# A helical minibinder for a Desmospora prespore-specific regulator

The target was a prespore-specific regulator from Desmospora, or possibly one domain of it. Its site was a helical surface of nonpolar side chains bordered by charged ones, chiefly arginines.

Target sequence: MKGRSWSAEEDRILTEEVLASVRQGQSQLETFERVGRRIGRTAGACGFRWNAVLRKREMRAFQKAKHERVTKQLQRNRSSGDSLKGVIRSLRQMDQAYREDQQKLDQMERLRRERERKLRDLKEKHNLLKDEWESFRNFQDEIKDRYASLVKLLEQARDKQREMEKEEEEEREEAVSSVGKGADVDTNRQAES

Starting binder, 63 residues: SNKPEAMDRAMAAIDEFEEKGDNETLANIIRAVDELIKVSDGPERAVLKEIRAELEEILAERQ

A model of the two together, with the target as the first chain:
Amino acid sequence: MKGRSWSAEEDRILTEEVLASVRQGQSQLETFERVGRRIGRTAGACGFRWNAVLRKREMRAFQKAKHERVTKQLQRNRSSGDSLKGVIRSLRQMDQAYREDQQKLDQMERLRRERERKLRDLKEKHNLLKDEWESFRNFQDEIKDRYASLVKLLEQARDKQREMEKEEEEEREEAVSSVGKGADVDTNRQAES
Amino acid sequence: SNKPEAMDRAMAAIDEFEEKGDNETLANIIRAVDELIKVSDGPERAVLKEIRAELEEILAERQ
């Protein structure tokens, strides 16, 4: 689940629901929860996707939805006869919304930088571990080569010993056979030694 | 940008009107909204134009 990218359909659903909730004055938290249940994501994931990505891409539609709400309020105020107070309230609401938007944008930018820094640090750690893994693997290969060389040396030494033992046995057999033919002559030479 | 400054001037004009309550300070709100319209775009500008029209009507009724 973690790391699944957002599809265009998921973005469309979230955007439509947020814009509708803005026009109606509904809580964004409740909207994120409702959308999350619909598309299989957490409310936090929906909130992050909207505030970090979709809000900027849908800025015109988002501003339009907010201003449609203001327009509806102006019409209501006009009907009630409180038009001046209502207009002033609407202007103050636009100021407050502007300040809140700037604060949210600043907050998301700080969060984005923190996440970018964390990602950079994780990438550096990953590369370091990758280099250590490659070094370890090369070390293992070197040990395997040294072991193979040692086995060959031991096999050569054992083969050489067998050859020497075979040669000694052949010389002993020749000496016995030679003693049988010229025992007197060979016995004198051996006895002198 | 000019928008934060224009918004601040609009809020100041409103504060002055709320203190004095006269038609001169109401006209200053309209002028400040005009400046805000100049630095606004799209749906926000449209709403501000509606607000300006309402303020003009109110000022006309008071005169």
């Amino acid at each position: 689940m973690k790391g699944r990218s957002w599809s265009a359909e998921e973005d469309r659903i979230l955007t439509e629901e947020v814009l509708a909730s803005v026009r109606q004055g509904q809580s964004q938290l409740e909207t994120f929860e409702r959308v999350g249940r619909r598309i299989g994501r957490t409310a936090g994931a929906c909130g992050f996707r909207w505030n970090a990505v979709l809000r900027k891409r849908e800025m015109r539609a988002f501003q339009k939805a907010k201003h449609e709400r203001v327009t509806k309020q102006l019409q209501r105020n006009r009907s009630s006869g409180d038009s001046l107070k209502g207009v002033i309230r609407s202007l103050r609401q636009m100021d407050q919304a502007y300040r809140e938007d700037q604060q949210k944008l600043d907050q998301m930018e700080r969060l984005r930088r923190e996440r970018e820094r964390k990602l950079r640090d994780l990438k550096e750690k990953h590369n370091l571990l990758k280099d250590e893994w490659e070094s370890f693997r090369n070390f293992q290969d070197e040990i395997k080569d040294r072991y193979a060389s040692l086995v060959k040396l031991l096999e050569q030494a054992r083969d050489k010993q067998r050859e020497m033992e075979k040669e000694e046995e052949e010389e002993r057999e020749e000496a016995v056979s030679s003693v049988g033919k010229g025992a007197d002559v060979d016995t004198n030479r051996q006895a002198e030694s | 940008s000019n928008k934060p400054e224009a918004m601040d001037r609009a809020m100041a004009a409103i504060d002055e009107f709320e203190e004095k309550g006269d038609n001169e300070t109401l006209a200053n709100i309209i002028r400040a909204v005009d400046e805000l319209i100049k630095v606004s775009d799209g749906p926000e500008r449209a709403v501000l134009k509606e607000i300006r029209a309402e303020l003009e009507e109110i000022l006309a009724e008071r005169q």

Binder helix 1 lay along the target from L84 to R99, helix 2 touched target L91, and helix 3 met target residues from Q63 to M94. Each mutant was made from, and compared with, the best design so far, called the incumbent. All structures were computed, and the effects on binding are estimates that have not been tested by experiment.

1. M11W enlarged a helix 1 methionine that rested against target L91, R92 and D95. Scoring suggested far poorer binding. The mutant could not be placed reliably on the target; the rigid indole may have been too bulky for a space that suited a flexible chain.

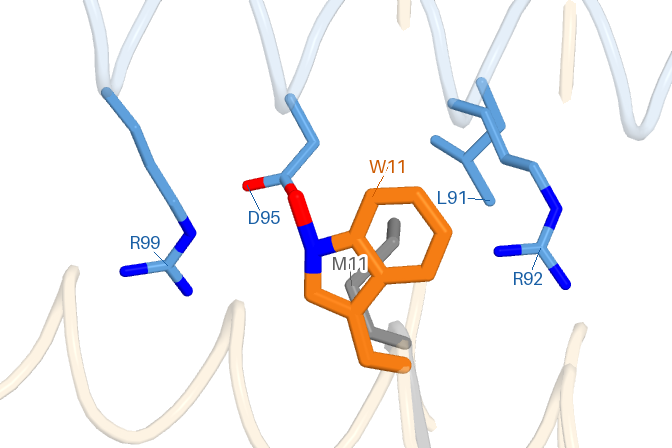
M11W beside target L91, R92, D95 and R99, with the old side chain gray, the new one orange and target residues blue. Dashes in these pictures mark polar contacts in a single prediction; only those that persist from model to model count as bonds in the text.

2. D8M/R62Q replaced a helix 1 aspartate salt-bridged to target R99 and a helix 3 arginine that grazed target L84. What the pair produced in the model was essentially unaltered binding, and the incumbent stayed. Neither new residue held a lasting contact, so the salt bridge appeared dispensable.

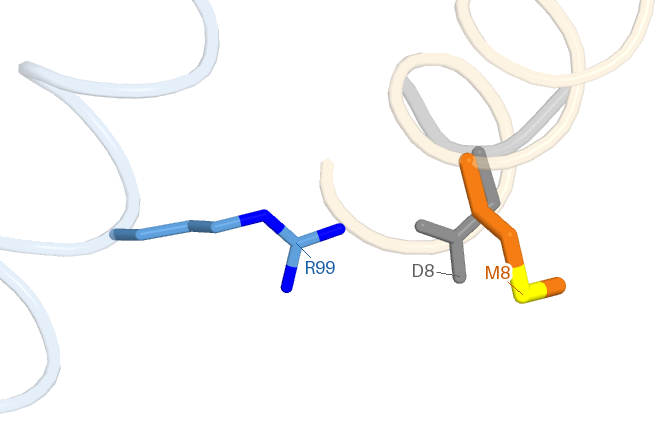
D8M and target R99.

3. I14P/I58V altered two isoleucines, the first on helix 1 against target L91 and R92, the second on helix 3 against target S83 and L84. Compared with the incumbent, the mutant was predicted to reduce affinity sharply. No dependable binding arrangement emerged. Proline, which lacks the amide hydrogen a helix needs, was the likelier cause, although neither substitution was tried alone.

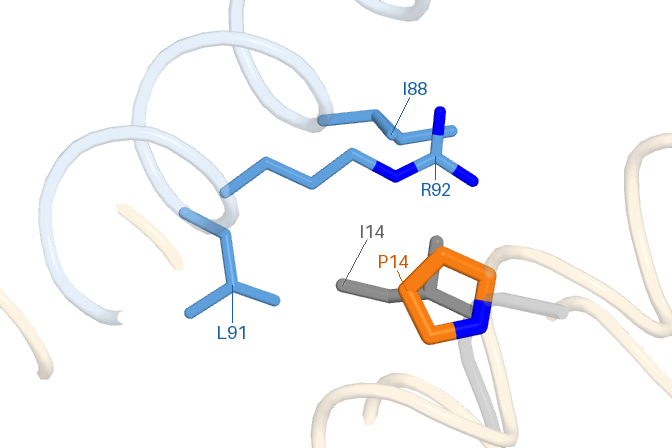
I14P beside target I88, L91 and R92.

4. M7Y/E57Q changed a helix 1 methionine touching target D95 and a helix 3 glutamate paired with target R78. Scoring suggested better binding, and the mutant became the incumbent. Y7 reached target M94, D95 and Y98, while Q57 gave up the salt bridge. Binder P4, I14 and I51 gained contacts with target Y98, I88 and S90, respectively. Broader packing by the aromatic ring plausibly explained the gain, but the substitutions came together.

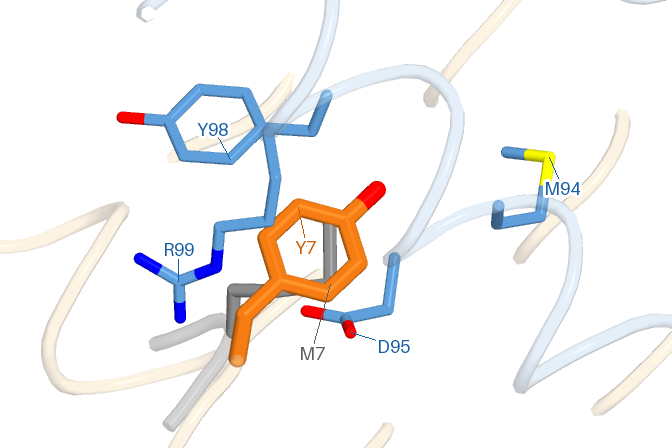
M7Y beside target M94, D95, Y98 and R99.

5. M11V/P43D shortened the methionine lying against target L91, R92 and D95, and replaced a helix 3 proline next to target K64 and H67. The computed result was much the same binding, and neither substitution was kept. V11 touched only D95, D43 retained the proline's neighbors, and binder I51 lost target V87. Unless the substitutions offset each other, position 11 tolerated shrinkage better than added bulk.

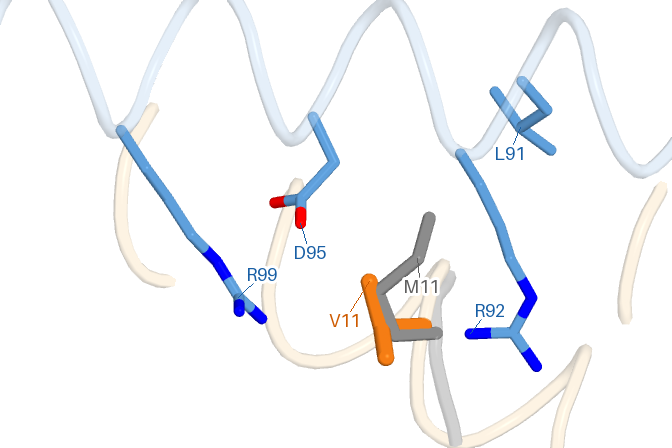
M11V beside target L91, R92, D95 and R99.

6. K3R exchanged the helix 1 lysine that leaned on target Y98 for another basic residue. It was predicted to preserve affinity, leaving the incumbent in place. R3 met the same tyrosine, and its guanidinium group apparently added little.

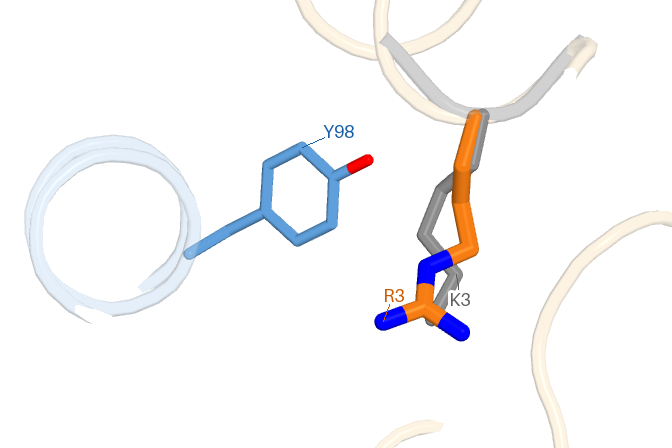
K3R and target Y98.

7. K3R/E54L repeated that exchange near target Y98 and removed a helix 3 glutamate that paired with target R78 and touched V87. Scoring suggested about unchanged binding, and the mutant was set aside. R3 stayed on Y98, while L54 lay against target L74, R78 and V87. Nonpolar contact may have compensated for the lost ion pair.

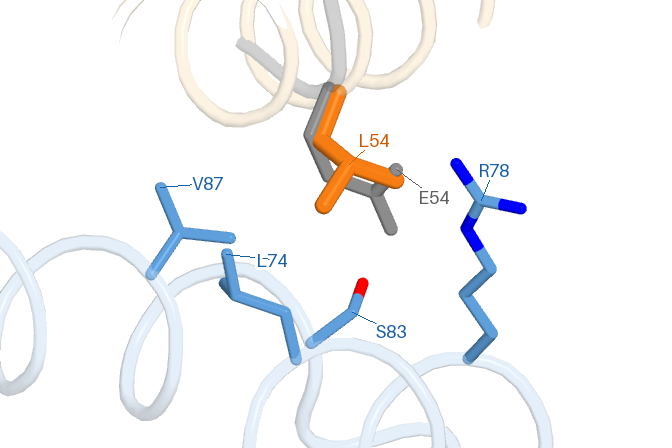
E54L beside target L74, R78, S83 and V87.

8. E18D shortened a helix 1 glutamate salt-bridged to target R92. What it produced in the model was practically unaltered binding, so E18 remained. The aspartate still reached R92, which suggested some latitude in side-chain length.

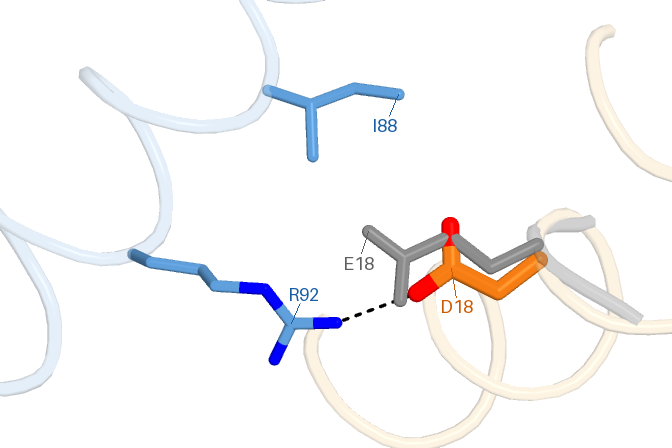
E18D beside target I88 and R92.

9. E18R reversed the charge of that same partner of target R92. Relative to the incumbent, it was predicted to reduce affinity greatly. The model gave no trustworthy complex. Since either acid had served here, repulsion between the arginines was a reasonable inference.

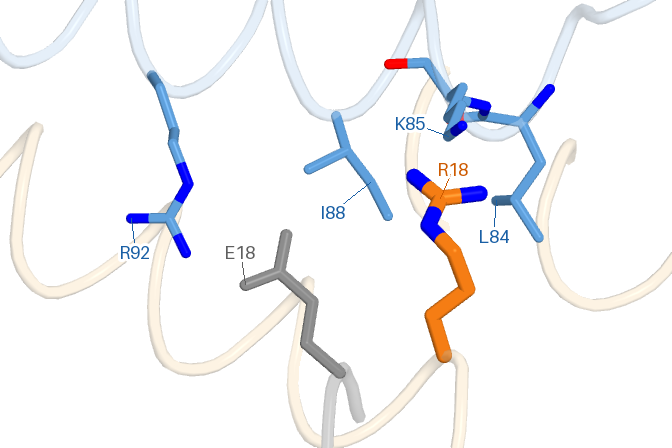
E18R laid onto the earlier design's pose, with target L84, K85, I88 and R92.

10. P43S put serine in place of the proline early in helix 3 that touched target K64 and H67. Scoring suggested better binding, making this the new incumbent. S43 kept both neighbors and hydrogen-bonded to H67, as did the backbone of binder E44, although binder I51 lost target V87. The hydrogen bonds probably mattered, since aspartate at position 43 had brought neither them nor an evident gain.

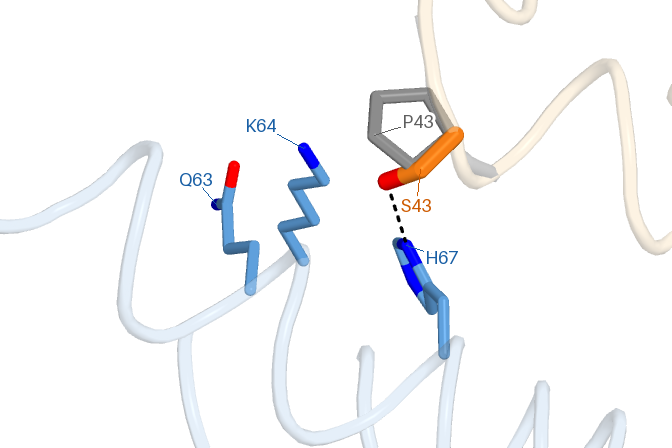
P43S beside target Q63, K64 and H67.

11. K3M removed the charge from the binder residue resting on target Y98. The modeled outcome was nearly unaltered binding, and lysine was retained. M3 still touched Y98, and binder E54 picked up target L74. A long side chain, charged or not, seemed sufficient at position 3.

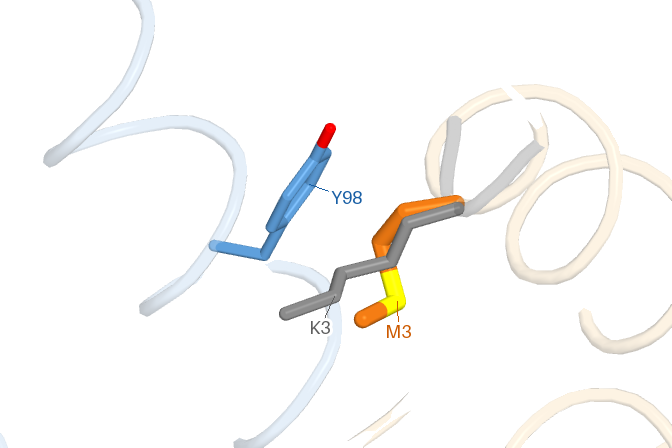
K3M and target Y98.

12. E44M/I51M placed two methionines in helix 3. E44 had touched target H67 and M94, with its backbone bonded to H67, and I51 had touched target L74, S90 and L91. The pair was predicted to reduce affinity. M44 kept the glutamate's contacts, M51 added target V87 and M94, and binder E54 hydrogen-bonded to target S83. However, binder I14 lost target I88 and binder V47 lost M94. The longer chain at 51 may have disturbed neighboring packing, though the blame could not be apportioned.

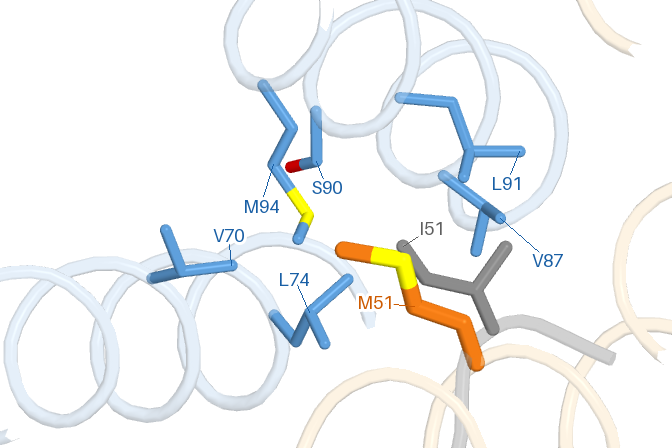
I51M among target V70, L74, V87, S90, L91 and M94.

13. Q57E restored the original glutamate at a helix 3 position that now had no stable target partner. Scoring suggested little change in binding, and Q57 stayed. The salt bridge to target R78 did not return. This indifference pointed to M7Y as the source of the fourth mutant's gain.

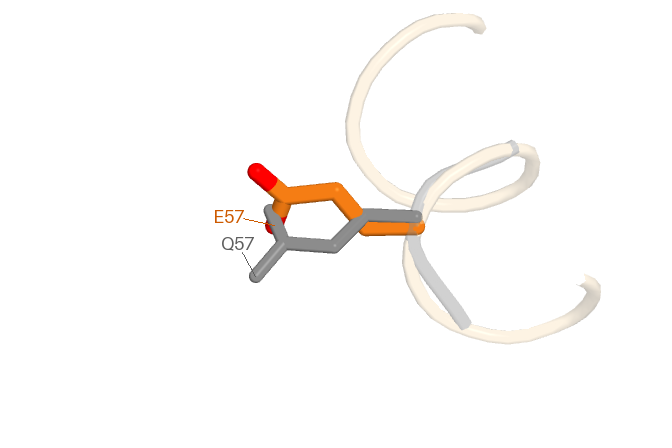
Q57E, with no target residue near enough to be drawn.

14. V33L enlarged the helix 2 valine touching target L91. What it produced was computed binding much like the incumbent's, and it was not adopted. Leucine made the same contact, so either aliphatic residue appeared to fit.

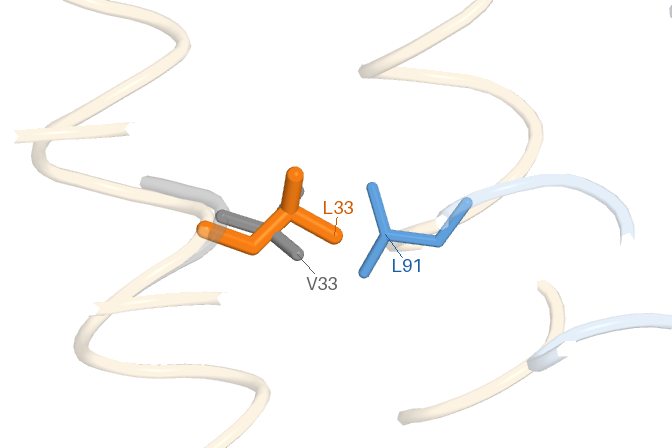
V33L and target L91.

15. I51L moved the branch point of the side chain that met target L74, S90 and L91. Compared with the incumbent, it was predicted to reduce affinity. L51 kept those neighbors and added target V87, but binder I14 and E54 lost their packing against target I88 and R78, respectively. As with methionine here, local contact grew while contacts elsewhere disappeared, suggesting that isoleucine's shape helped seat the whole binder.

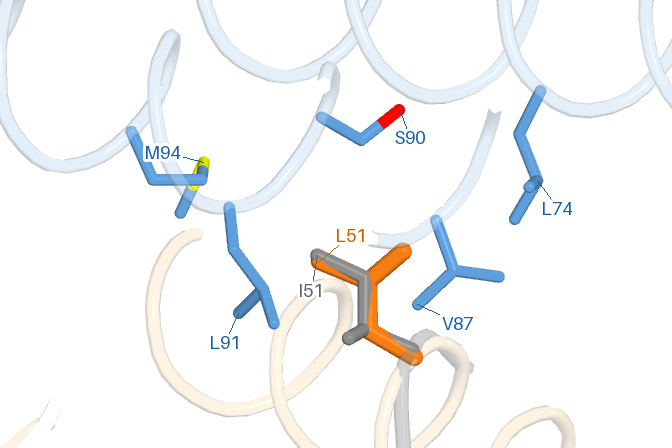
I51L among target L74, V87, S90, L91 and M94.

16. E44M/V47T replaced the glutamate adjoining target H67 and M94, and introduced a hydroxyl where a helix 3 valine met target H67, V70 and M94. Scoring suggested poorer binding. T47 hydrogen-bonded to H67 and still touched V70 and M94, while M44 kept only M94. Binder S43 shifted from target K64 to Q63, and both earlier hydrogen bonds to H67 vanished. Binder I14 also lost target I88, though binder E54 bonded to target S83. Threonine may have competed for the histidine, since the backbone bond had survived E44M in the twelfth mutant, but V47T was never tested alone.

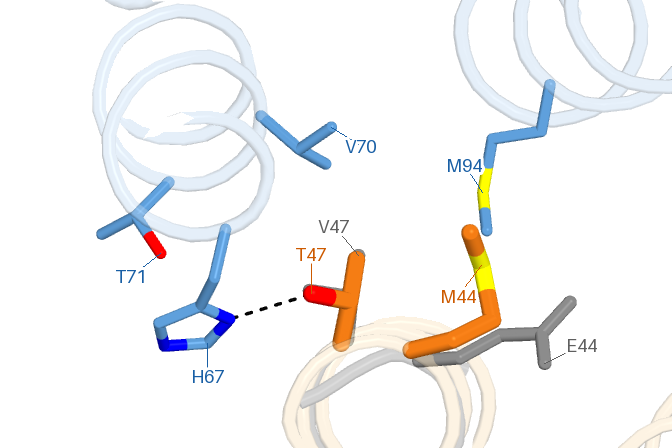
V47T and E44M beside target H67, V70, T71 and M94.

The best design was the tenth mutant, carrying M7Y/P43S/E57Q. It was predicted to bind better than the starting binder, with moderate confidence in the modeled interface.

Final sequence: SNKPEAYDRAMAAIDEFEEKGDNETLANIIRAVDELIKVSDGSERAVLKEIRAELEQILAERQ

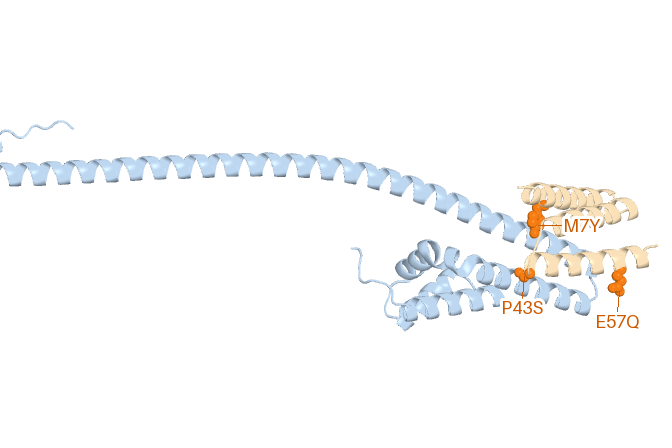
The final complex, with the target pale blue, the binder pale orange and side chains that differ from the start as orange spheres.

The predictions favored a nonpolar binder face over target V70, L74, L84, V87, I88, L91 and M94. Binder M11, I14, F17, V33, V47, L48, I51, L55 and I58 supplied it, although F17, L48 and L55 were never varied. Around this face, they favored tyrosine at binder position 7 against target M94, D95 and Y98, serine at 43 to hydrogen-bond with target H67, and an acid at 18 to join binder D15 opposite target R92. Binder positions 3, 8, 33, 54, 57 and 62 accepted the alternatives tried.

The models argued against tryptophan at binder position 11, a positive charge at 18 and replacement of isoleucine at 51. With less certainty, because these came in pairs, they also disfavored proline at 14, methionine at 44 and threonine at 47. Added contact at a single position did not ensure better predicted binding, especially when packing or hydrogen bonds were lost elsewhere.